Student: The target is a DUF3158 family protein from Pasteurellaceae.

Target sequence: MYRELAKKADVNNVLKQLFSHLETEADYQILFEQVHQARTAFMDYQLEMVQRVRASELQHLPIFMIKDKSSSSGGTFLRWRSMHHTGTGETVWQPLLTDSHVPESLRNQLVAVEKDRILVNMQISIFNYILRQLSECASKIEKVENAL

Starting minibinder: SKLEKETQKVMEEVFDLLDRSAAYAKKSGSKKFMKKFKKLFDKVMKLYKKVYPGEAPGETEEDLLAQAKKLHKELEDFLDILIEDDKNGGGKSN

Here is the predicted structure of the unmutated complex.
Amino acid sequence: MYRELAKKADVNNVLKQLFSHLETEADYQILFEQVHQARTAFMDYQLEMVQRVRASELQHLPIFMIKDKSSSSGGTFLRWRSMHHTGTGETVWQPLLTDSHVPESLRNQLVAVEKDRILVNMQISIFNYILRQLSECASKIEKVENAL
Amino acid sequence: SKLEKETQKVMEEVFDLLDRSAAYAKKSGSKKFMKKFKKLFDKVMKLYKKVYPGEAPGETEEDLLAQAKKLHKELEDFLDILIEDDKNGGGKSN
């Protein structure tokens, strides 16, 4: 799942632009907008992952995945939730891996989805960090240019 | 659809309100607040099952959006009560 989303959002090409010639404040702002657009596209594809998990055999487990908007950085993250409790994350899915009533094939699907969720969330964190750094660099370069 | 995407965005806010309400209700130590929270939690789970496959027999996309907005308002109102109780010394209930 993660690789499909990264391809659709053209993540590799956008990240390669960090090695381009960045000299002026305008150069940093242009790259900021490109990275911001890639993050926005990637966040739209997060919903596709949620829907695929919901349509999968995992729908029969008392857990579900949502796109969580609570990020202060403007990004969204995928989190596991329980149909029965307010807990989130590992405490939600881990007991199912050792539950003898859960078929092995379903445990394997849960592990595969959790690995994809980790990578999807990692990518959002990387975008958020890059956007913050580009904004800070643009601000610093602007001050240098204004001193001329 | 645009209505489906809008409903899902409202549901994201609903889950945020649910988390915040859980924290305040638990902090309060009040059985009454926890009982109210559990009723709202169950309503959220029922609505989630309708929204996230996007197939709810006998209900339109407009119906689902209206239900999500209503539940959002219920949670906002409850959270306001919880926050006000916390300001007035939720620890005074002893």

Tutor: Every structure and binding outcome here comes from prediction, not measurement.

Student: What does Pro53 to Lys do in the binder's second helix?

Tutor: Pro53 only grazes the target's Arg54. The replacement is computed to be strongly favorable, so this mutant becomes the reference, the design that further mutants are built on and compared with. Lys53 hydrogen-bonds to the backbone of target Gln59. Its long side chain probably delivers an amino group to a carbonyl oxygen, which proline cannot do.

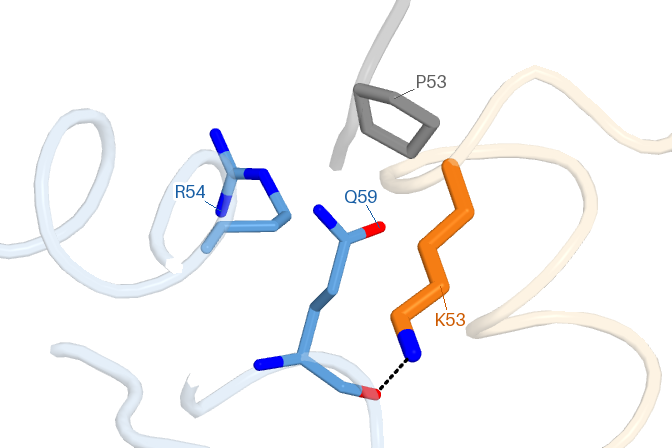
Pro53 to Lys near target Arg54 and Gln59, with the old side chain gray, the new one orange and target residues blue. These views use one predicted model apiece and draw its polar contacts as dashes; the text goes by what most predictions agree on, which may be fewer bonds.

Student: What about Asp19 to Asn, Ala22 to Ile and Phe37 to Val together?

Tutor: In the first helix, Asp19 forms salt bridges with target Arg79 and Arg81. Nearby Ala22 and the second helix's Phe37 both rest on target Thr86. The combination is computed to be strongly unfavorable and is dropped. Asn19 touches target Ile66 and hydrogen-bonds to Asp68 and Arg81, Ile22 stays on Thr86, and Val37 has no lasting contact. Losing the charge pairs may matter, but the three effects cannot be separated.

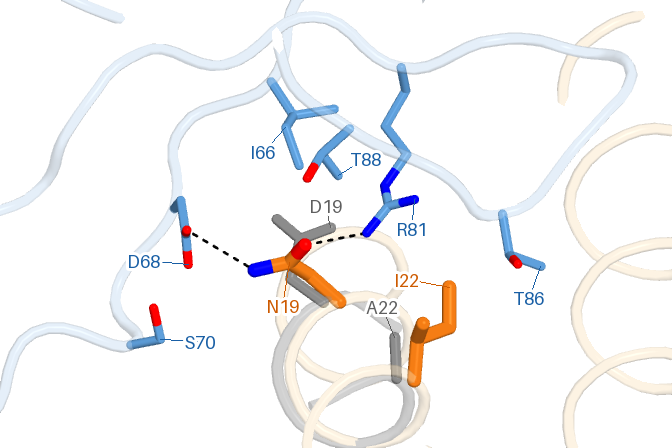
Asp19 to Asn and Ala22 to Ile near target Ile66, Asp68, Arg81 and Thr86, with the old binder overlaid on the new pose.

Student: And Glu12 to Lys, in the first helix?

Tutor: Glu12 lies against target Lys67 and forms a salt bridge with it. Reversing the charge is computed to be highly unfavorable, so the reference stands. Lys12 still lies against Lys67, which suggests that repulsion has replaced attraction.

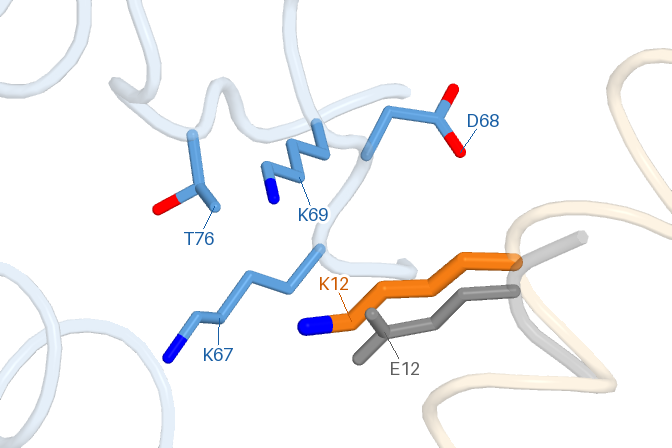
Glu12 to Lys with target Lys67, Asp68, Lys69 and Thr76.

Student: Suppose Glu12 to Lys comes with Phe37 to Leu and Phe41 to Ile?

Tutor: Glu12 pairs with target Lys67 and Phe37 touches Thr86, while Phe41, in the second helix, lies along the target loop of Met83, His84, His85 and Thr86. This mutant is computed to be very unfavorable and is set aside. The prediction cannot place it reliably, so its contacts are unknown. The charge reversal and the loss of two rings could each contribute.

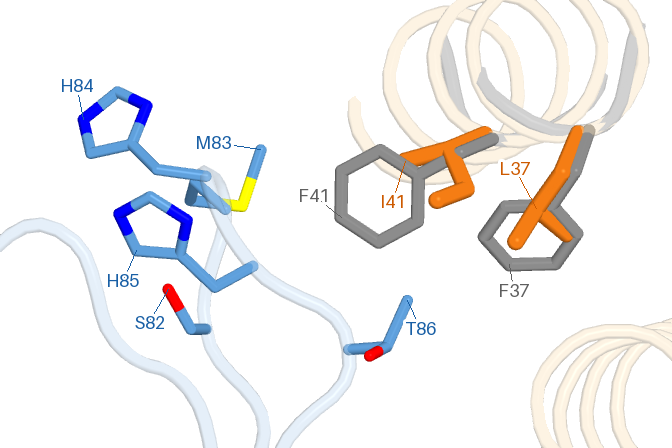
Phe41 to Ile and Phe37 to Leu, overlaid on the reference pose beside target Ser82 through Thr86.

Student: How does Tyr48 to Val fare?

Tutor: Tyr48, in the second helix, sits against target Phe64 and Met83. Valine is computed to be favorable, and this mutant becomes the reference. Val48 keeps both partners. Elsewhere, binder Glu4 gains links to target Gln51 and Arg54, and binder Lys5 to target Asp44, while a few contacts go, including Asp19's bridge to target Arg79. A smaller hydrophobic side chain may let the helices settle differently.

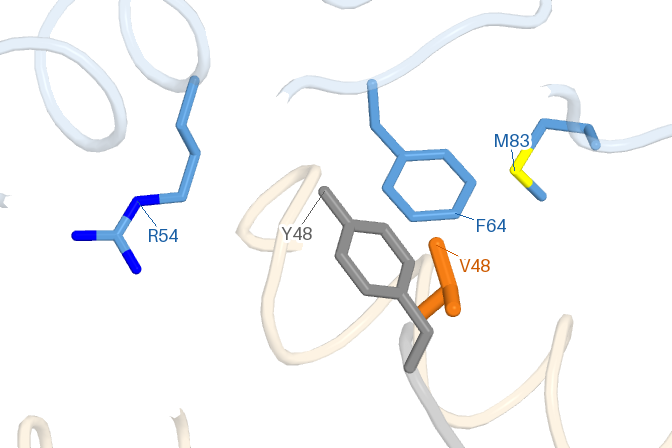
Tyr48 to Val with target Arg54, Phe64 and Met83.

Student: What does Glu12 to Lys do on this reference?

Tutor: Here Glu12 sits against target Asp68, a like charge. The replacement is computed to be about neutral and is not kept. Lys12 forms a salt bridge with Asp68 and touches target Lys69, while binder Val48 loses target Met83, so gains and losses may cancel. The same replacement was costly when it broke a pair with Lys67, so its effect seems to depend on which neighbor it faces.

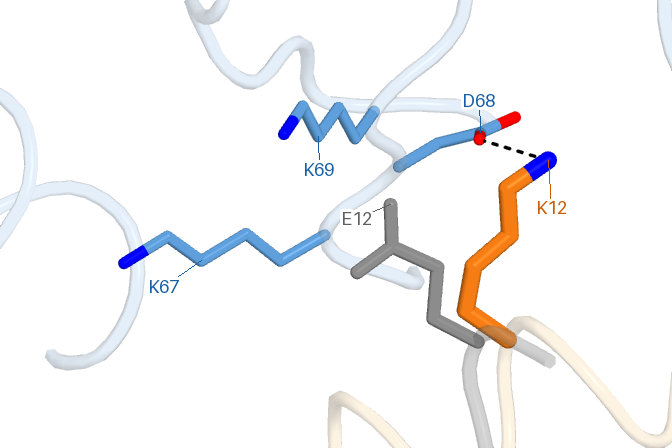
Glu12 to Lys beside target Lys67, Asp68 and Lys69.

Student: And Lys49 to Arg?

Tutor: Lys49, in the second helix, leans on target Met83. The computed result is essentially unchanged, and lysine stays. Arg49 touches the same methionine, probably because both side chains offer a similar hydrocarbon stem.

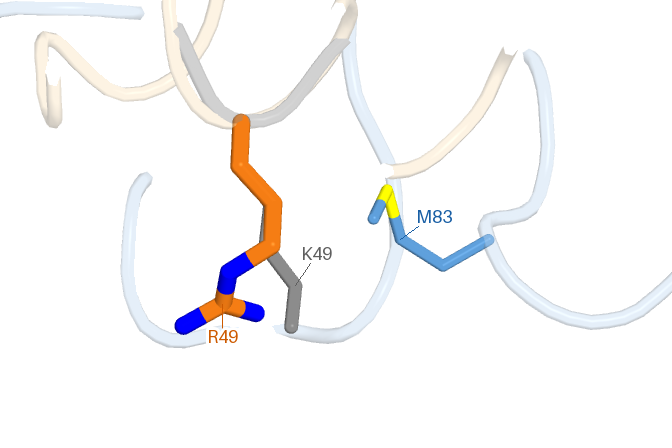
Lys49 to Arg beside target Met83.

Student: What happens with Lys53 to Leu?

Tutor: In this reference, Lys53 touches target Gln59 and hydrogen-bonds to the backbone of Gln59, Leu61 and Ile63. Leucine is computed to be unfavorable by a wide margin, so Lys53 remains. Leu53 merely brushes target Arg54, much as proline did. A side chain without a hydrogen-bond donor apparently cannot use this cluster of backbone oxygens.

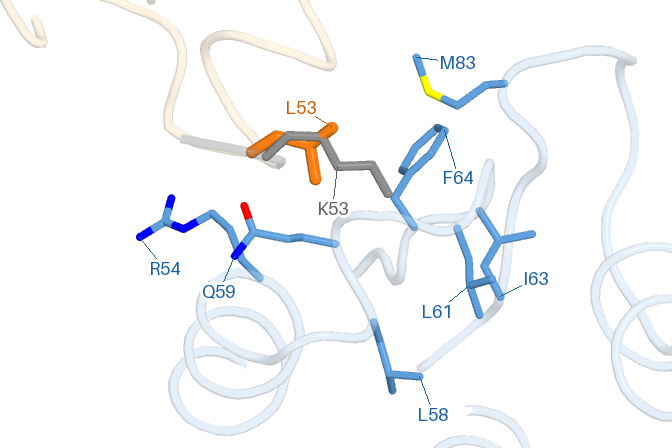
Lys53 to Leu with target Arg54, Gln59, Leu61 and Ile63.

Student: How about Phe41 to Ser?

Tutor: Phe41 covers the target loop from Met83 to Thr86. The mutant is computed to be strongly unfavorable and is discarded. Ser41 makes no persistent contact with the target, and several first-helix contacts shift too. Serine is probably too small and polar to replace the ring's broad packing surface.

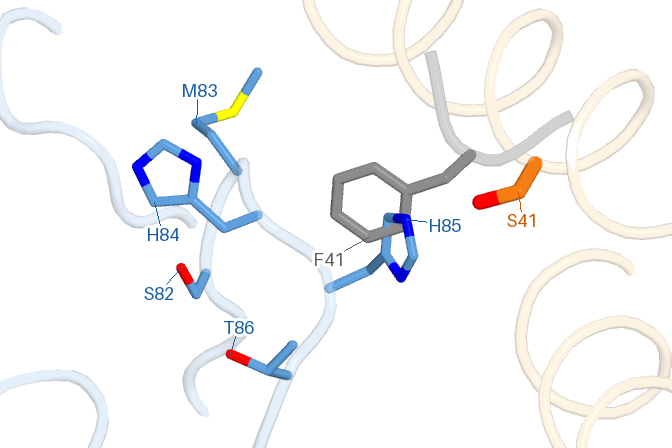
Phe41 to Ser beside target Ser82 through Thr86.

Student: What about the binder's Leu47 to Phe?

Tutor: That second-helix leucine has no stable contact with the target. The replacement is computed to be neutral, leaving the reference as it is. Phe47 finds no partner either, which probably explains the indifference, although binder Phe37 regains its contact with target Thr86.

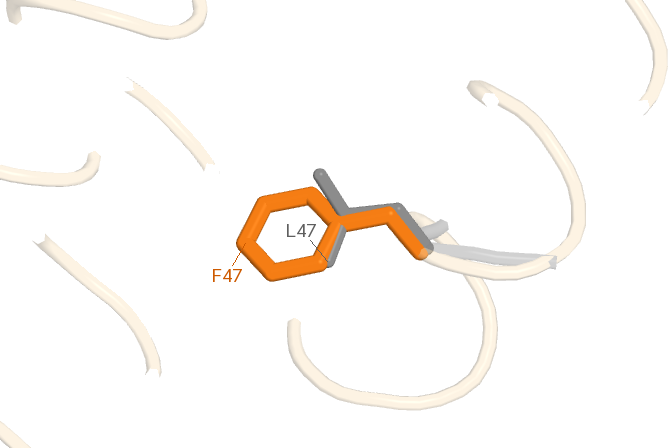
Binder Leu47 to Phe, with no target residue near enough to draw.

Student: And Phe41 to Asp?

Tutor: Again the starting point is the ring lying across target Met83, His84, His85 and Thr86. Aspartate is computed to be highly unfavorable, and Phe41 is retained. Asp41 does not engage the target, and binder Leu18 and Asp19 lose their contacts with target Thr86 and Gly87, respectively. As with serine, a short polar group seems unable to hold this loop.

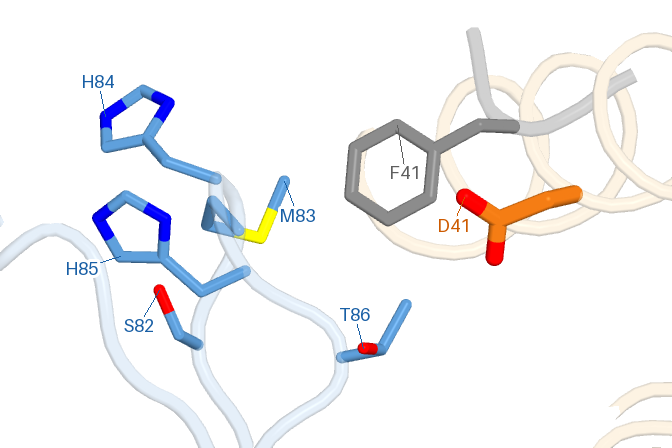
Phe41 to Asp beside target Ser82 through Thr86.

Student: What comes of Gln8 to Tyr, Glu12 to Arg and Asp16 to His together?

Tutor: All lie in the first helix. Gln8 touches target Leu47, Glu12 sits against target Asp68, and Asp16 has no regular partner. The set is computed to be favorable, and all three enter the reference. Tyr8 packs against target Leu47 and Val50 and hydrogen-bonds to Arg54. Arg12 touches target Asp68 and Lys69, despite sharing the latter's charge, and His16 hydrogen-bonds to Asp68. Broader packing and less negative charge near Asp68 are both plausible reasons, but no single replacement can take the credit.

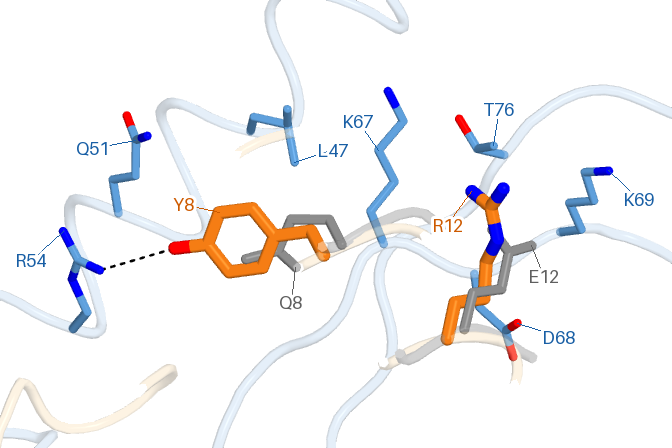
Glu12 to Arg and Gln8 to Tyr with target Leu47, Arg54, Asp68 and Lys69.

Student: What does Glu4 to Leu do?

Tutor: Glu4, early in the first helix, hydrogen-bonds to target Gln51 and forms a salt bridge with Arg54. Leucine is computed to make little difference and is not adopted. Leu4 hardly reaches Gln51, but binder Tyr8 picks up a hydrogen bond to it. That may compensate, or the glutamate's links may be worth little.

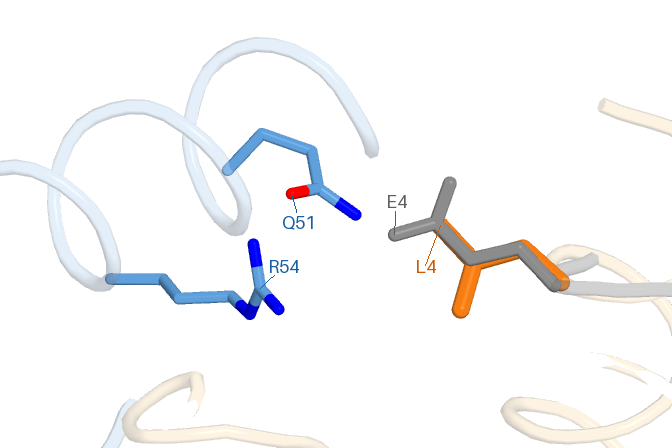
Glu4 to Leu with target Gln51 and Arg54.

Student: And Lys53 to Asp?

Tutor: Lys53 donates hydrogen bonds to the target backbone at Gln59, Leu61 and Ile63. This replacement is computed to be very unfavorable, so the reference holds. No dependable bound arrangement emerges from which to read contacts. Chemically, a carboxylate cannot donate those bonds and would be expected to repel carbonyl oxygens.

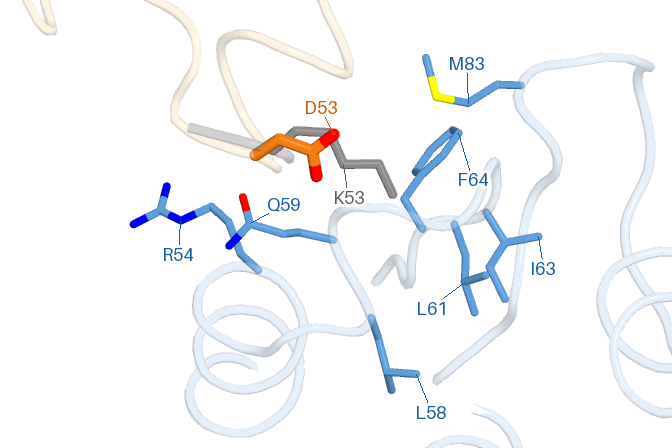
Lys53 to Asp, overlaid on the reference pose near target Gln59, Leu61 and Ile63.

Student: How does Asp19 to Ala turn out?

Tutor: Asp19 forms a salt bridge with target Arg81 and a hydrogen bond to the backbone of Gly87. Alanine is computed to be strongly unfavorable, and aspartate stays. The mutant's position on the target is uncertain, but a methyl group can make neither interaction. This single replacement suggests that the carboxylate matters, consistent with the earlier combination containing Asn19.

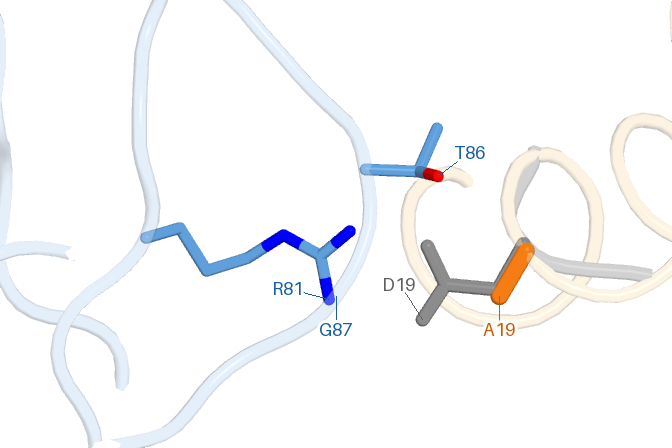
Asp19 to Ala, overlaid on the reference pose near target Arg81, Thr86 and Gly87.

Student: What about Tyr8 to Phe?

Tutor: Tyr8 rests on target Leu47 and Val50 and hydrogen-bonds to Arg54. Removing its hydroxyl is computed to be roughly neutral, and the reference keeps tyrosine. Phe8 preserves both packing contacts without the hydrogen bond, so that bond probably adds little.

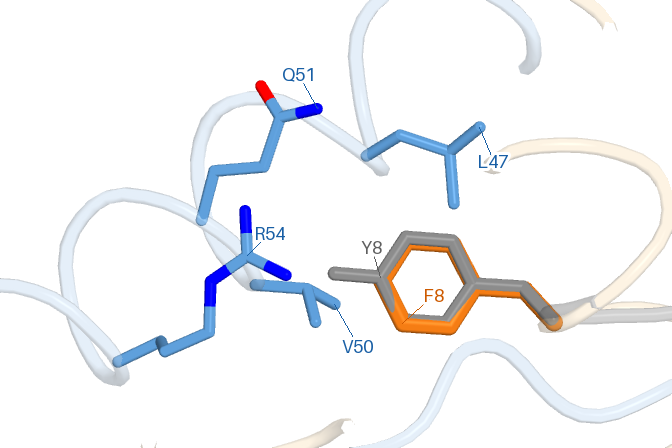
Tyr8 to Phe with target Leu47, Val50, Gln51 and Arg54.

Student: And the combination of Glu4 to Lys, Arg12 to Lys and Met45 to Trp?

Tutor: Glu4 engages target Gln51 and Arg54, Arg12 touches target Asp68 and Lys69, and the second helix's Met45 meets target Met83. Together the replacements are computed to be highly unfavorable, and none is kept. The binder has no trustworthy placement, so contacts cannot explain the result. Tryptophan might crowd the loop, or Lys4 might repel Arg54, but neither is tested alone.

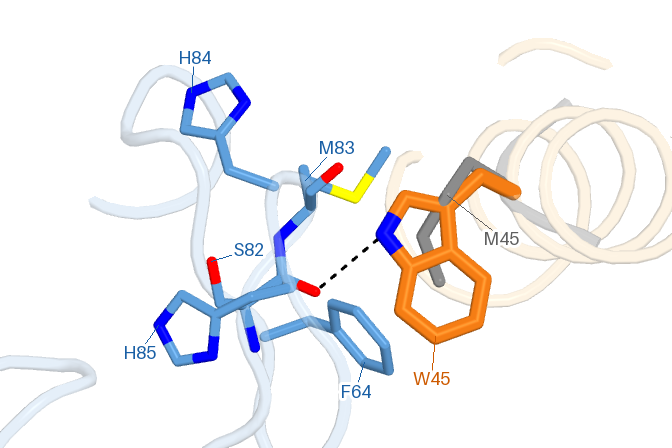
Met45 to Trp with target Phe64 and Ser82 through His85.

Student: What happens with Tyr52 to Trp?

Tutor: Tyr52, in the second helix, lies against target Val50, Phe64, Met65 and Ile66. The mutant is computed to be on a par with the reference, which stays. Trp52 keeps Phe64 and Ile66 and hydrogen-bonds to the backbone of Met65, but neither it nor binder Tyr8 touches Val50. It appears to trade one interaction for another.

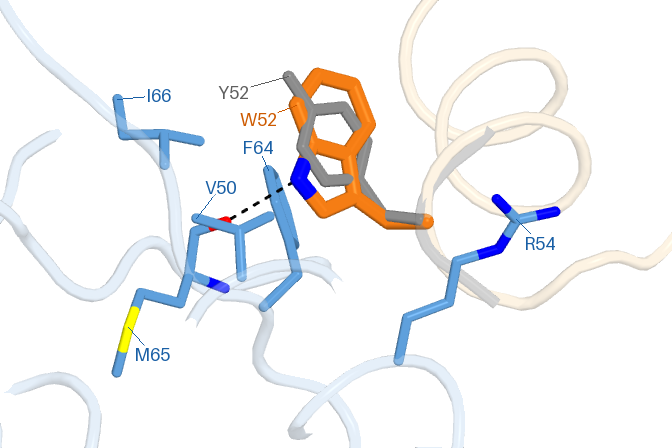
Tyr52 to Trp with target Val50, Phe64, Met65 and Ile66.

Student: Which design ranks highest overall?

Tutor: The reference carrying Tyr8, Arg12, His16, Val48 and Lys53, which is computed to be far more favorable than the start and has a confidently predicted interface.

Its sequence: SKLEKETYKVMREVFHLLDRSAAYAKKSGSKKFMKKFKKLFDKVMKLVKKVYKGEAPGETEEDLLAQAKKLHKELEDFLDILIEDDKNGGGKSN

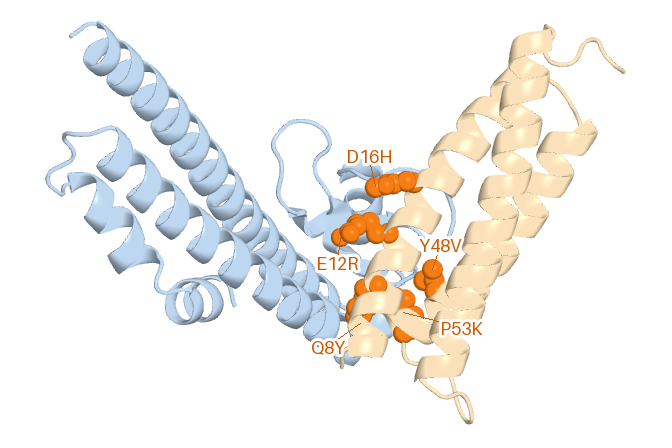
The whole final complex, with the target pale blue, the binder pale orange and side chains that differ from the start as orange spheres.

Student: So what does this target want from a binder?

Tutor: The predictions favor three anchors: a lysine at binder position 53 to donate hydrogen bonds to the target backbone at Gln59, Leu61 and Ile63; a phenylalanine at 41 to cover the target loop from Met83 to Thr86; and an aspartate at 19 to meet target Arg81 and Gly87. They strongly disfavor proline, leucine or aspartate at 53, small polar residues at 41, and alanine at 19.

Around those anchors, they favor compact valine over tyrosine at 48, against target Phe64. They accept tyrosine or tryptophan at 52, and tyrosine or phenylalanine at 8, where the ring meets target Leu47 and Val50. Binder Phe15 also lies on target Phe64, Ile66 and Arg81, though no mutant tests it.

Tyr8, Arg12 and His16 are favored as a group, while the single replacements at binder positions 4, 47 and 49 change little. Charge at 12 needs judging in each modelled pose, because target Lys67, Asp68 and Lys69 alternate in sign: the predictions tolerate a lysine facing Asp68 and disfavor one facing Lys67.